# Designing a minibinder for a bacterial tRNA methyltransferase

A tyrosine on a loop of our target, a putative bacterial tRNA (adenine(37)-N6)-methyltransferase, offers its ring to a 63-residue helical binder. Every structure and outcome here is computed, not measured in a laboratory.

Target: MISIKPIATVKNSIDAPQDDYWGSVISDIVLEDEIPDETLIGLSSFSHVTVIFYMHKVIDEKICLGARHPRNNSNIEPVGILSQRGKNRINKIGVTDCSIVNVSGNTLRVKGLDAINGSLVVDIKPVFKQFLVDKEAVTQPVWVDSVMSDYFNV

Starting binder: GPEEEKKKRMLINVIMSNVQYLAPVSPEEEAEIRAKTRGFSVEELKTLLRALVKINDIVRALQ

The two are predicted to dock like this:
Amino acid sequence: MISIKPIATVKNSIDAPQDDYWGSVISDIVLEDEIPDETLIGLSSFSHVTVIFYMHKVIDEKICLGARHPRNNSNIEPVGILSQRGKNRINKIGVTDCSIVNVSGNTLRVKGLDAINGSLVVDIKPVFKQFLVDKEAVTQPVWVDSVMSDYFNV
Amino acid sequence: GPEEEKKKRMLINVIMSNVQYLAPVSPEEEAEIRAKTRGFSVEELKTLLRALVKINDIVRALQ
């Protein structure tokens, strides 16, 4: 058994799950009381941060232990939960690269985080360009283009 | 329809996140903005959001 404690909480205007339009969401990532502000020193020198968060409103009974239709769309064949990014996944973990708006005190402000208000942050890491895959080399099945068409749209 | 109303709610939520960044508003002011934007079409909401994003980018560059 491995225990992981949250380091921060997401604060934004999005109080309930939504499927799309995450690209322009502005969120505050507020460190928990026991996490010192010093852990954020140097972060403002980066343009982007990876946020690893727990989707606290995902219901245990809805967790997929196998395959499901992406977006519950019966026109798309079932896909294994680990072969998609759907929220009803085993450990309820989201992972998203966000642009950094500001770092001030105990608060990291980001743009493009697809987490709702009250989501728990497990970790953050600055984005190094050495970690990025070449977008031109990436391929994906056609169904991904369909489900993502409005996801990060303005 | 129900799908269009769902899109509107999502867009209004994102609009509010951008408004709060630009100029923090009271709960009363937020309710007022949400009520006024509820009458907008999906395309009007997208147009508003695009404008807010551009304004916020300019404001960020001033700092």

The binder's first and third helices face that residue, Tyr21, and nearby loops and strands. Each step makes replacements in the best design so far, the template, and is compared with it.

## Step 1: M16T/S17Y

Problem: Is it correct to say that M16T/S17Y outperforms the template?

Solution: Incorrect; it is predicted to underperform. In helix 1, Met16 grazes target Ser13, while Ser17 touches target Ile26 and hydrogen-bonds to its backbone. The variant cannot be placed confidently, so any crowding by the tyrosine is conjecture.

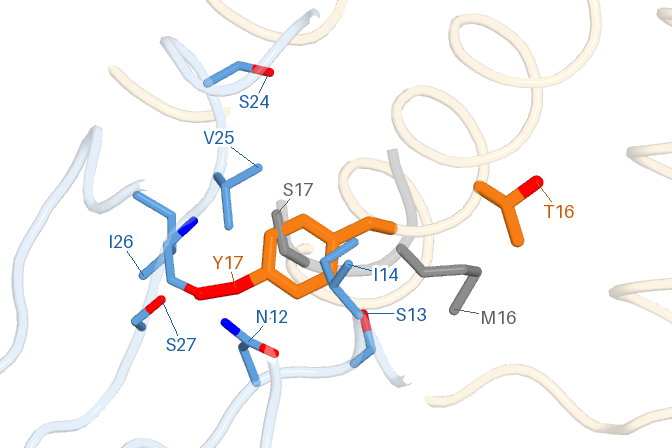
M16T/S17Y near target Ser13 and Ile26, with old side chains gray, new ones orange and target residues blue. In every panel, a dashed line is a polar contact in that particular model; the text counts only contacts that most of the models share.

## Step 2: S17T

Problem: What is the expected affinity change for S17T?

Solution: A predicted increase. Threonine keeps the backbone hydrogen bond and packing at target Ile26, and also meets target Ser13 and Ile14. Its extra methyl probably fills spare room without sacrificing the hydroxyl. S17T joins the template.

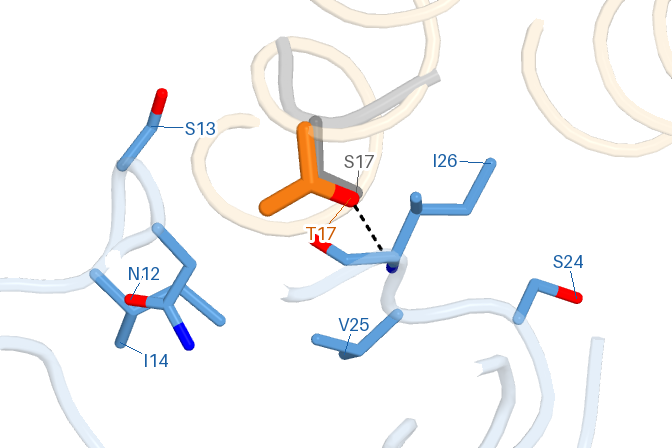
S17T beside target Ser13, Ile14 and Ile26.

## Step 3: V53S

Problem: How does V53S affect the binder?

Solution: It probably matches the template. Valine in helix 3 only brushes target Ser24 and Lys111; serine hydrogen-bonds to both. Other contacts shift, including the loss of binder Lys7 against target Tyr21, and gains may offset losses. The template stands.

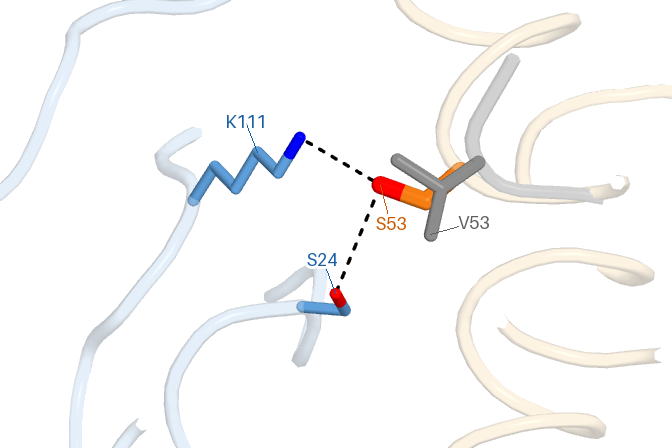
V53S with target Ser24 and Lys111.

## Step 4: V53S/R60A

Problem: Does binding get worse or better with V53S/R60A?

Solution: Better, the prediction says. Ser53 makes the same bonds, while Ala60 gives up most of arginine's contact with target Val101. Since V53S alone is neutral, R60A makes the difference here, perhaps by removing positive charge near target Lys111. Both are carried forward.

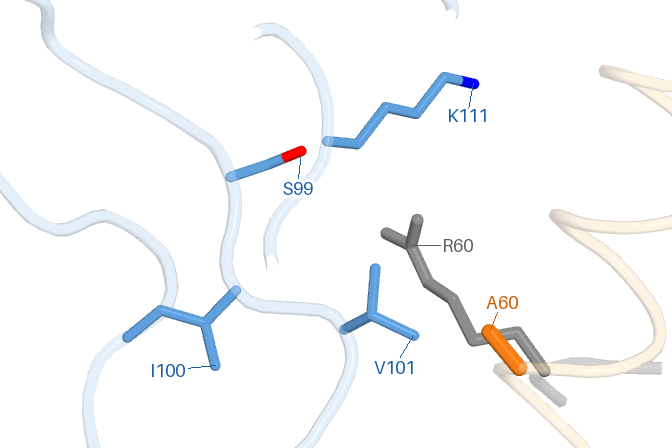
R60A near target Val101 and Lys111.

## Step 5: L49I/D57A

Problem: Would L49I/D57A strengthen the grip?

Solution: No, the modelled grip weakens. In helix 3, isoleucine keeps leucine's contact with target Val154 but misses Ser24, and Ala57 cannot form aspartate's salt bridge to target Lys111. Binder Arg50 also leaves Val154. Either replacement could be responsible.

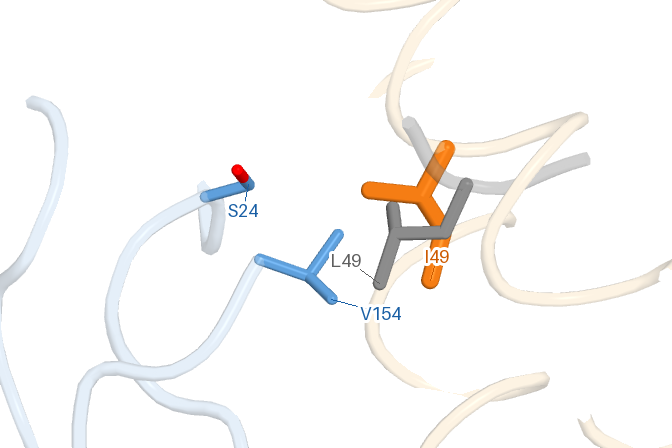
L49I with target Ser24 and Val154.

## Step 6: P24K/T37L

Problem: Is it correct that P24K/T37L outperforms the template?

Solution: Incorrect; predicted performance is on par. Neither Pro24, in a binder loop, nor Thr37, in helix 2, holds the target. Leu37 stays clear too, while Lys24 brings a like charge near target Arg109. The template is unchanged.

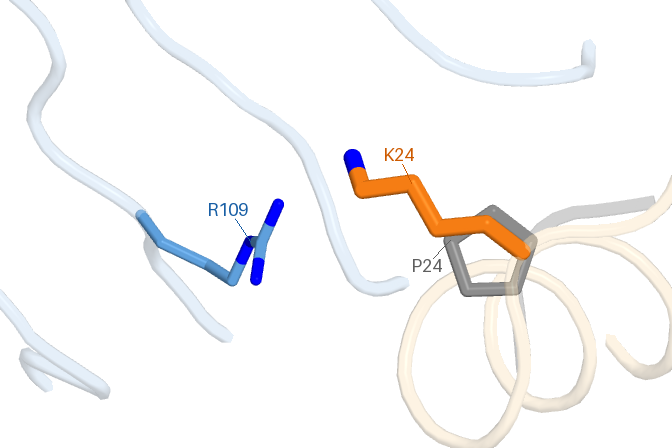
P24K near target Arg109.

## Step 7: N18A/Y21D

Problem: What affinity change should we expect from N18A/Y21D?

Solution: A computed decrease. Ala18 loses asparagine's hydrogen bond to the target Ser24 backbone and most contact with Ile26. The binder's own Tyr21 lies against target Ile26, Val101 and Arg109; aspartate keeps Ile26 and pairs with Arg109 but abandons Val101. The new salt bridge apparently cannot repay the combined losses.

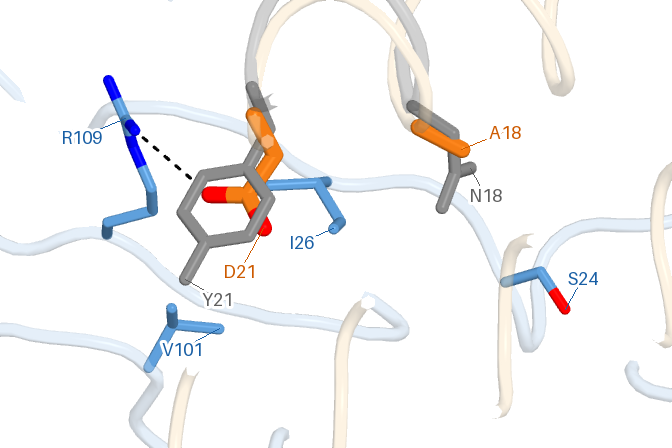
N18A/Y21D with target Ser24, Ile26, Val101 and Arg109.

## Step 8: K36T/T37L

Problem: How does K36T/T37L compare with the template?

Solution: It probably outperforms it. Neither helix 2 position touches the target steadily, before or after, and binder Asn56 loses contact with target Ile26. Contacts do not explain the gain, and neither replacement is tested alone. Both enter the template.

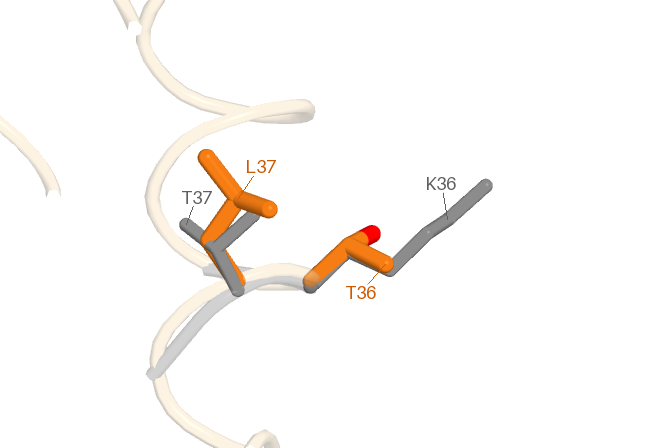
K36T/T37L, with no target residue close enough to draw.

## Step 9: L11I/L49A

Problem: Is binding worse or better with L11I/L49A?

Solution: Far worse, by prediction. Ile11 still meets target Tyr21, as leucine does, while Ala49 keeps target Val154 but loses Ser24. Binder Met10 also slips from target Asp19. A smaller side chain at 49 may leave a gap, and isoleucine's branching may suit helix 1 less well.

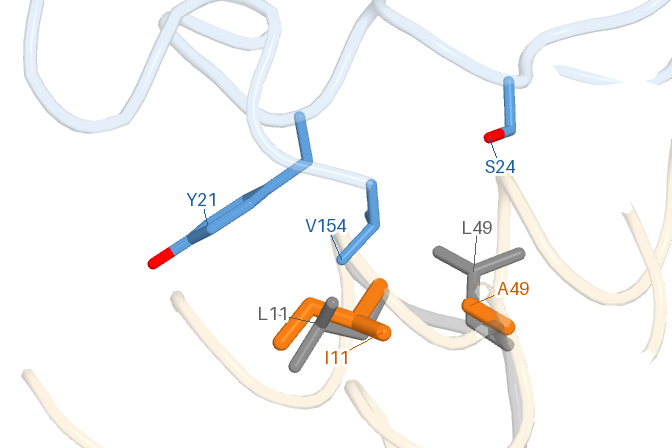
L11I/L49A with target Tyr21, Ser24 and Val154.

## Step 10: N18M

Problem: Would N18M tighten the binder's hold?

Solution: No, it is predicted to loosen it. Methionine touches target Ser24 but loses asparagine's backbone hydrogen bond and Ile26 contact; binder Leu49 also leaves Ser24. As with alanine earlier, the missing amide is a plausible cost.

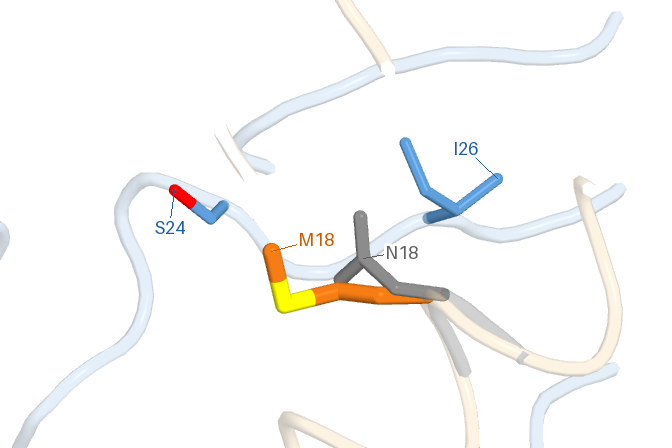
N18M beside target Ser24 and Ile26.

## Step 11: P24K

Problem: Is it correct that P24K alone beats the template?

Solution: Incorrect; it underperforms in the prediction. Neither residue contacts the target steadily, so direct contacts offer no explanation. Proline may stiffen the binder loop, although its loss alongside T37L is neutral on an earlier template.

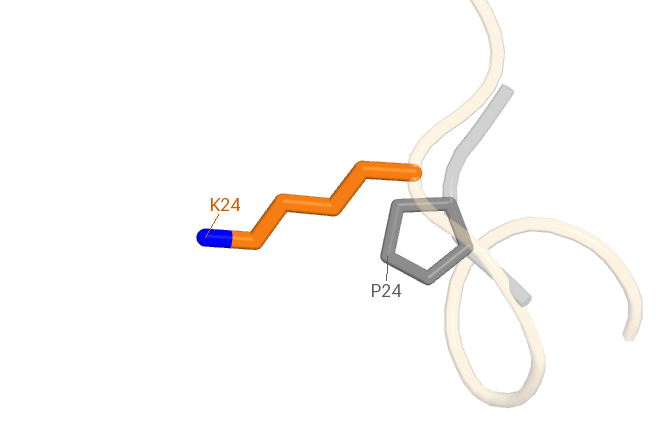
P24K, with no target residue within drawing range.

## Step 12: N13A/D57A

Problem: What is the expected affinity change for N13A/D57A?

Solution: A large predicted decrease. Asn13 rests on target Ile14 and hydrogen-bonds to Gln18, whereas alanine only skims them. Ala57 again forfeits the target Lys111 salt bridge, and binder Ser53 loses its bond to target Ser24. Polar anchors disappear from both helices, and we cannot apportion the cost.

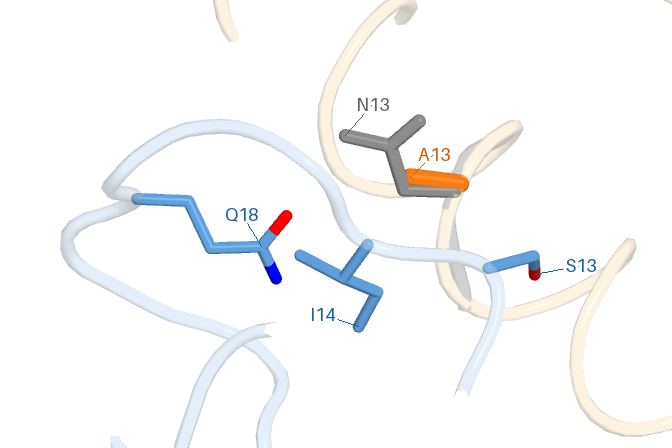
N13A with target Ser13, Ile14 and Gln18.

## Step 13: E30Q

Problem: How does E30Q affect the binder?

Solution: It probably underperforms the template. Glu30 in helix 2 grazes target Ser13, and glutamine makes no steady contact. So small a change explains little; the negative charge may help position the binder's own side chains.

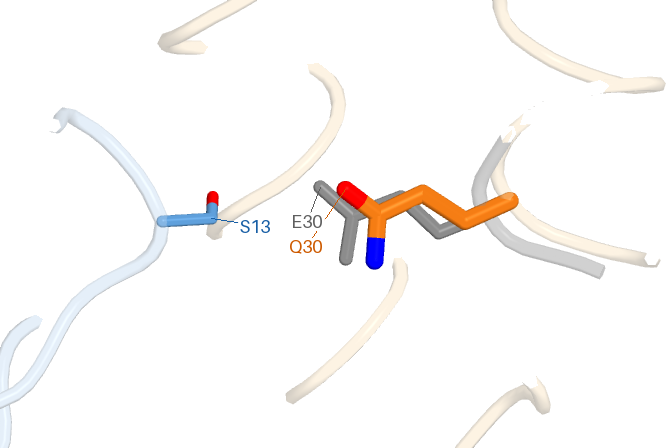
E30Q near target Ser13.

## Step 14: E32R

Problem: Does E32R make binding worse or better?

Solution: Neither, in the prediction. Both side chains at this helix 2 position stay off the target, presumably why charge reversal is tolerated. The template stays.

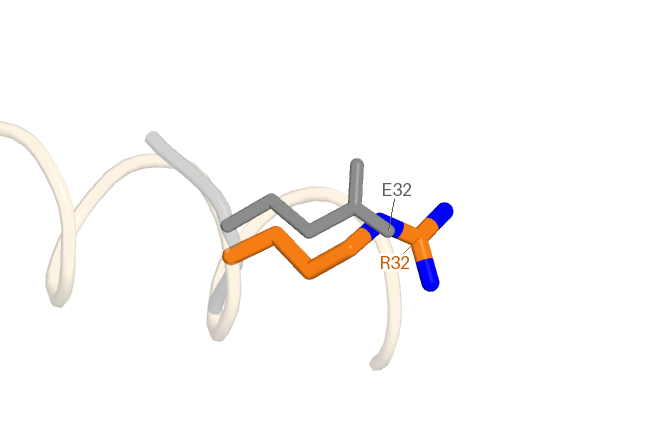
E32R, with no target residue near enough to show.

## Step 15: K6M/E30N

Problem: Would K6M/E30N strengthen the grip?

Solution: No, the computed grip weakens. Uncharged Met6 loses lysine's salt bridge to target Asp19. Asn30 loses glutamate's light touch on target Ser13, and binder Thr17 and Arg34 also release Ser13. Both replacements may contribute.

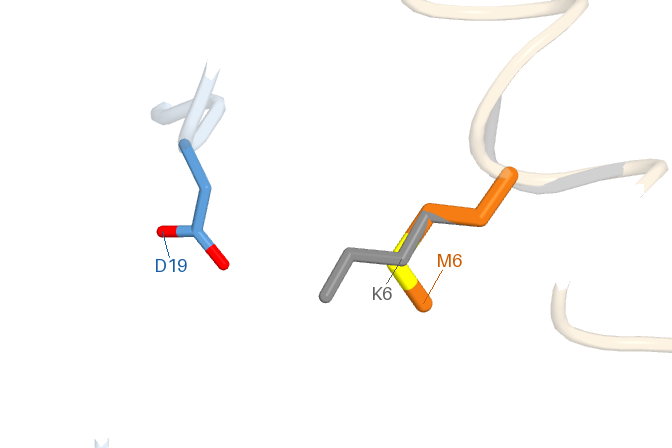
K6M near target Asp19.

## Step 16: L49P/S53T

Problem: Is it correct that L49P/S53T outperforms the template?

Solution: Incorrect; it is predicted to fall far short. Pro49 keeps target Val154 but loses Ser24. Thr53 touches target Lys111 without either of serine's hydrogen bonds, and binder Asp57 loses its salt bridge. Proline lacks the backbone hydrogen a helix needs and may distort helix 3, though threonine could share the blame.

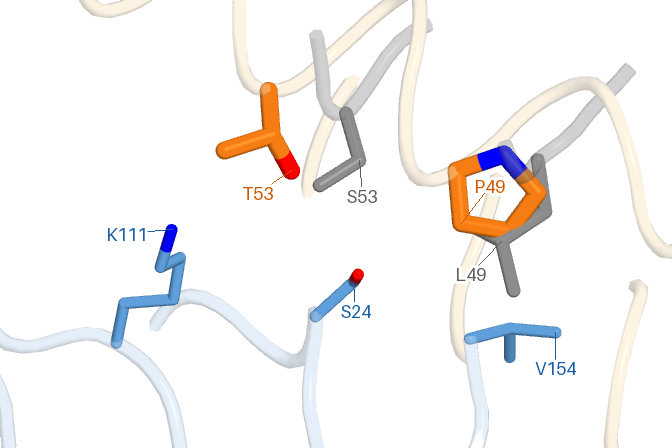
L49P/S53T with target Ser24, Lys111 and Val154.

## Step 17: K6R/M10Y

Problem: What affinity change do we expect from K6R/M10Y?

Solution: A modelled decrease. Arg6 keeps the charge yet loses the salt bridge to target Asp19. Met10 spans target Gln18, Asp19, Asp20 and Tyr21; tyrosine adds a hydrogen bond to Asp19 but misses Asp20. A rigid ring may follow this loop less well.

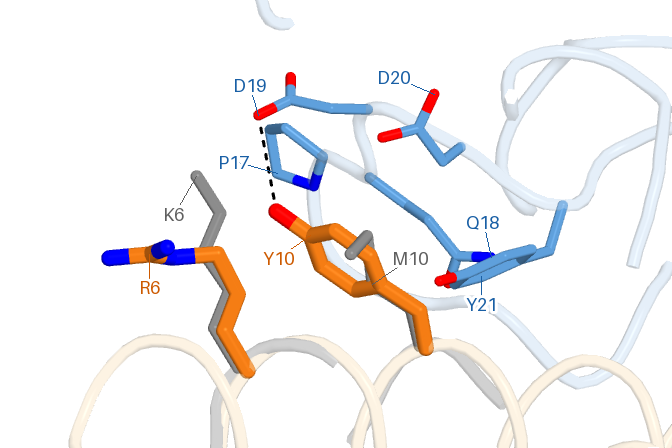
K6R/M10Y beside the target loop from Pro17 to Tyr21.

## Step 18: M10F

Problem: How does M10F compare with the template?

Solution: It probably underperforms by a wide margin. Phenylalanine also misses target Asp20, despite a new backbone hydrogen bond to Gln18, and binder Lys46 leaves target Tyr21. This lone replacement supports the inference that flexible methionine fits better than an aromatic ring.

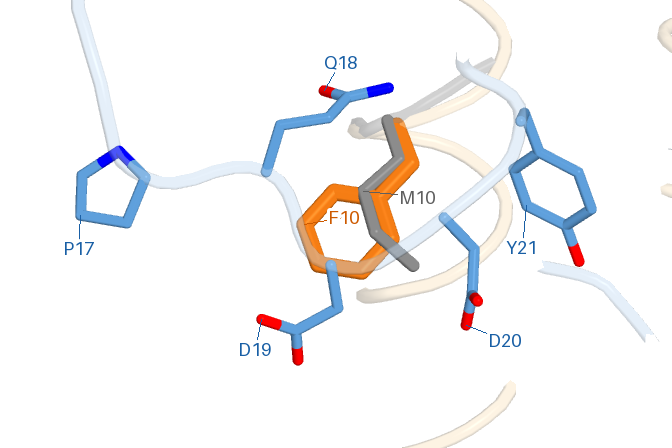
M10F against target Gln18, Asp19, Asp20 and Tyr21.

## What this target wants

The best design comes from step 8 and carries S17T/K36T/T37L/V53S/R60A. Its predicted binding is far better than the starting binder's, with a confidently modelled interface.

Final binder: GPEEEKKKRMLINVIMTNVQYLAPVSPEEEAEIRATLRGFSVEELKTLLRALSKINDIVAALQ

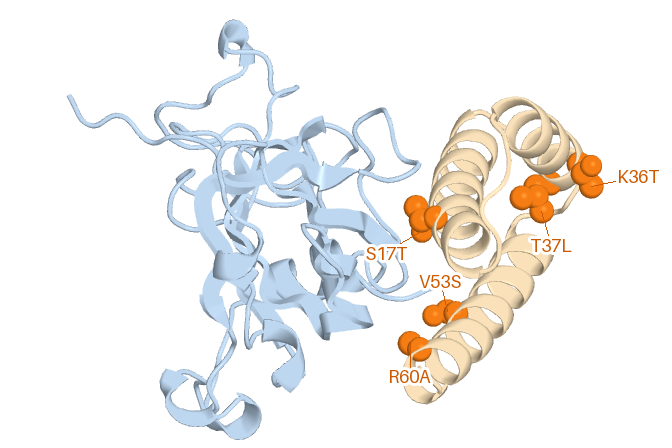
The final complex, with the target pale blue, the binder pale orange and side chains that differ from the start as orange spheres.

In helix 1, the predictions favor flexible Met10 along the target's Gln18 to Tyr21 loop, with Leu11 and Val14 also covering that tyrosine. They favor small, hydroxyl-bearing Thr17 and the amide of Asn18 for bonding to the target backbone at Ile26 and Ser24. The best design also keeps Lys6 at target Asp19, Asn13 at target Gln18 and its own Tyr21 over target Val101, though these are changed only in pairs.

In helix 3, they favor Leu49 against target Ser24 and Val154, Asp57 facing target Lys111, and Ser53 combined with small, neutral Ala60. In helix 2 they favor Glu30 and the Thr36/Leu37 pair, and in the preceding loop Pro24, for reasons the contacts leave open.

They disfavor aromatic rings at binder position 10, a hydrophobic substitute for Asn18, and variants that break either salt bridge or put proline in helix 3.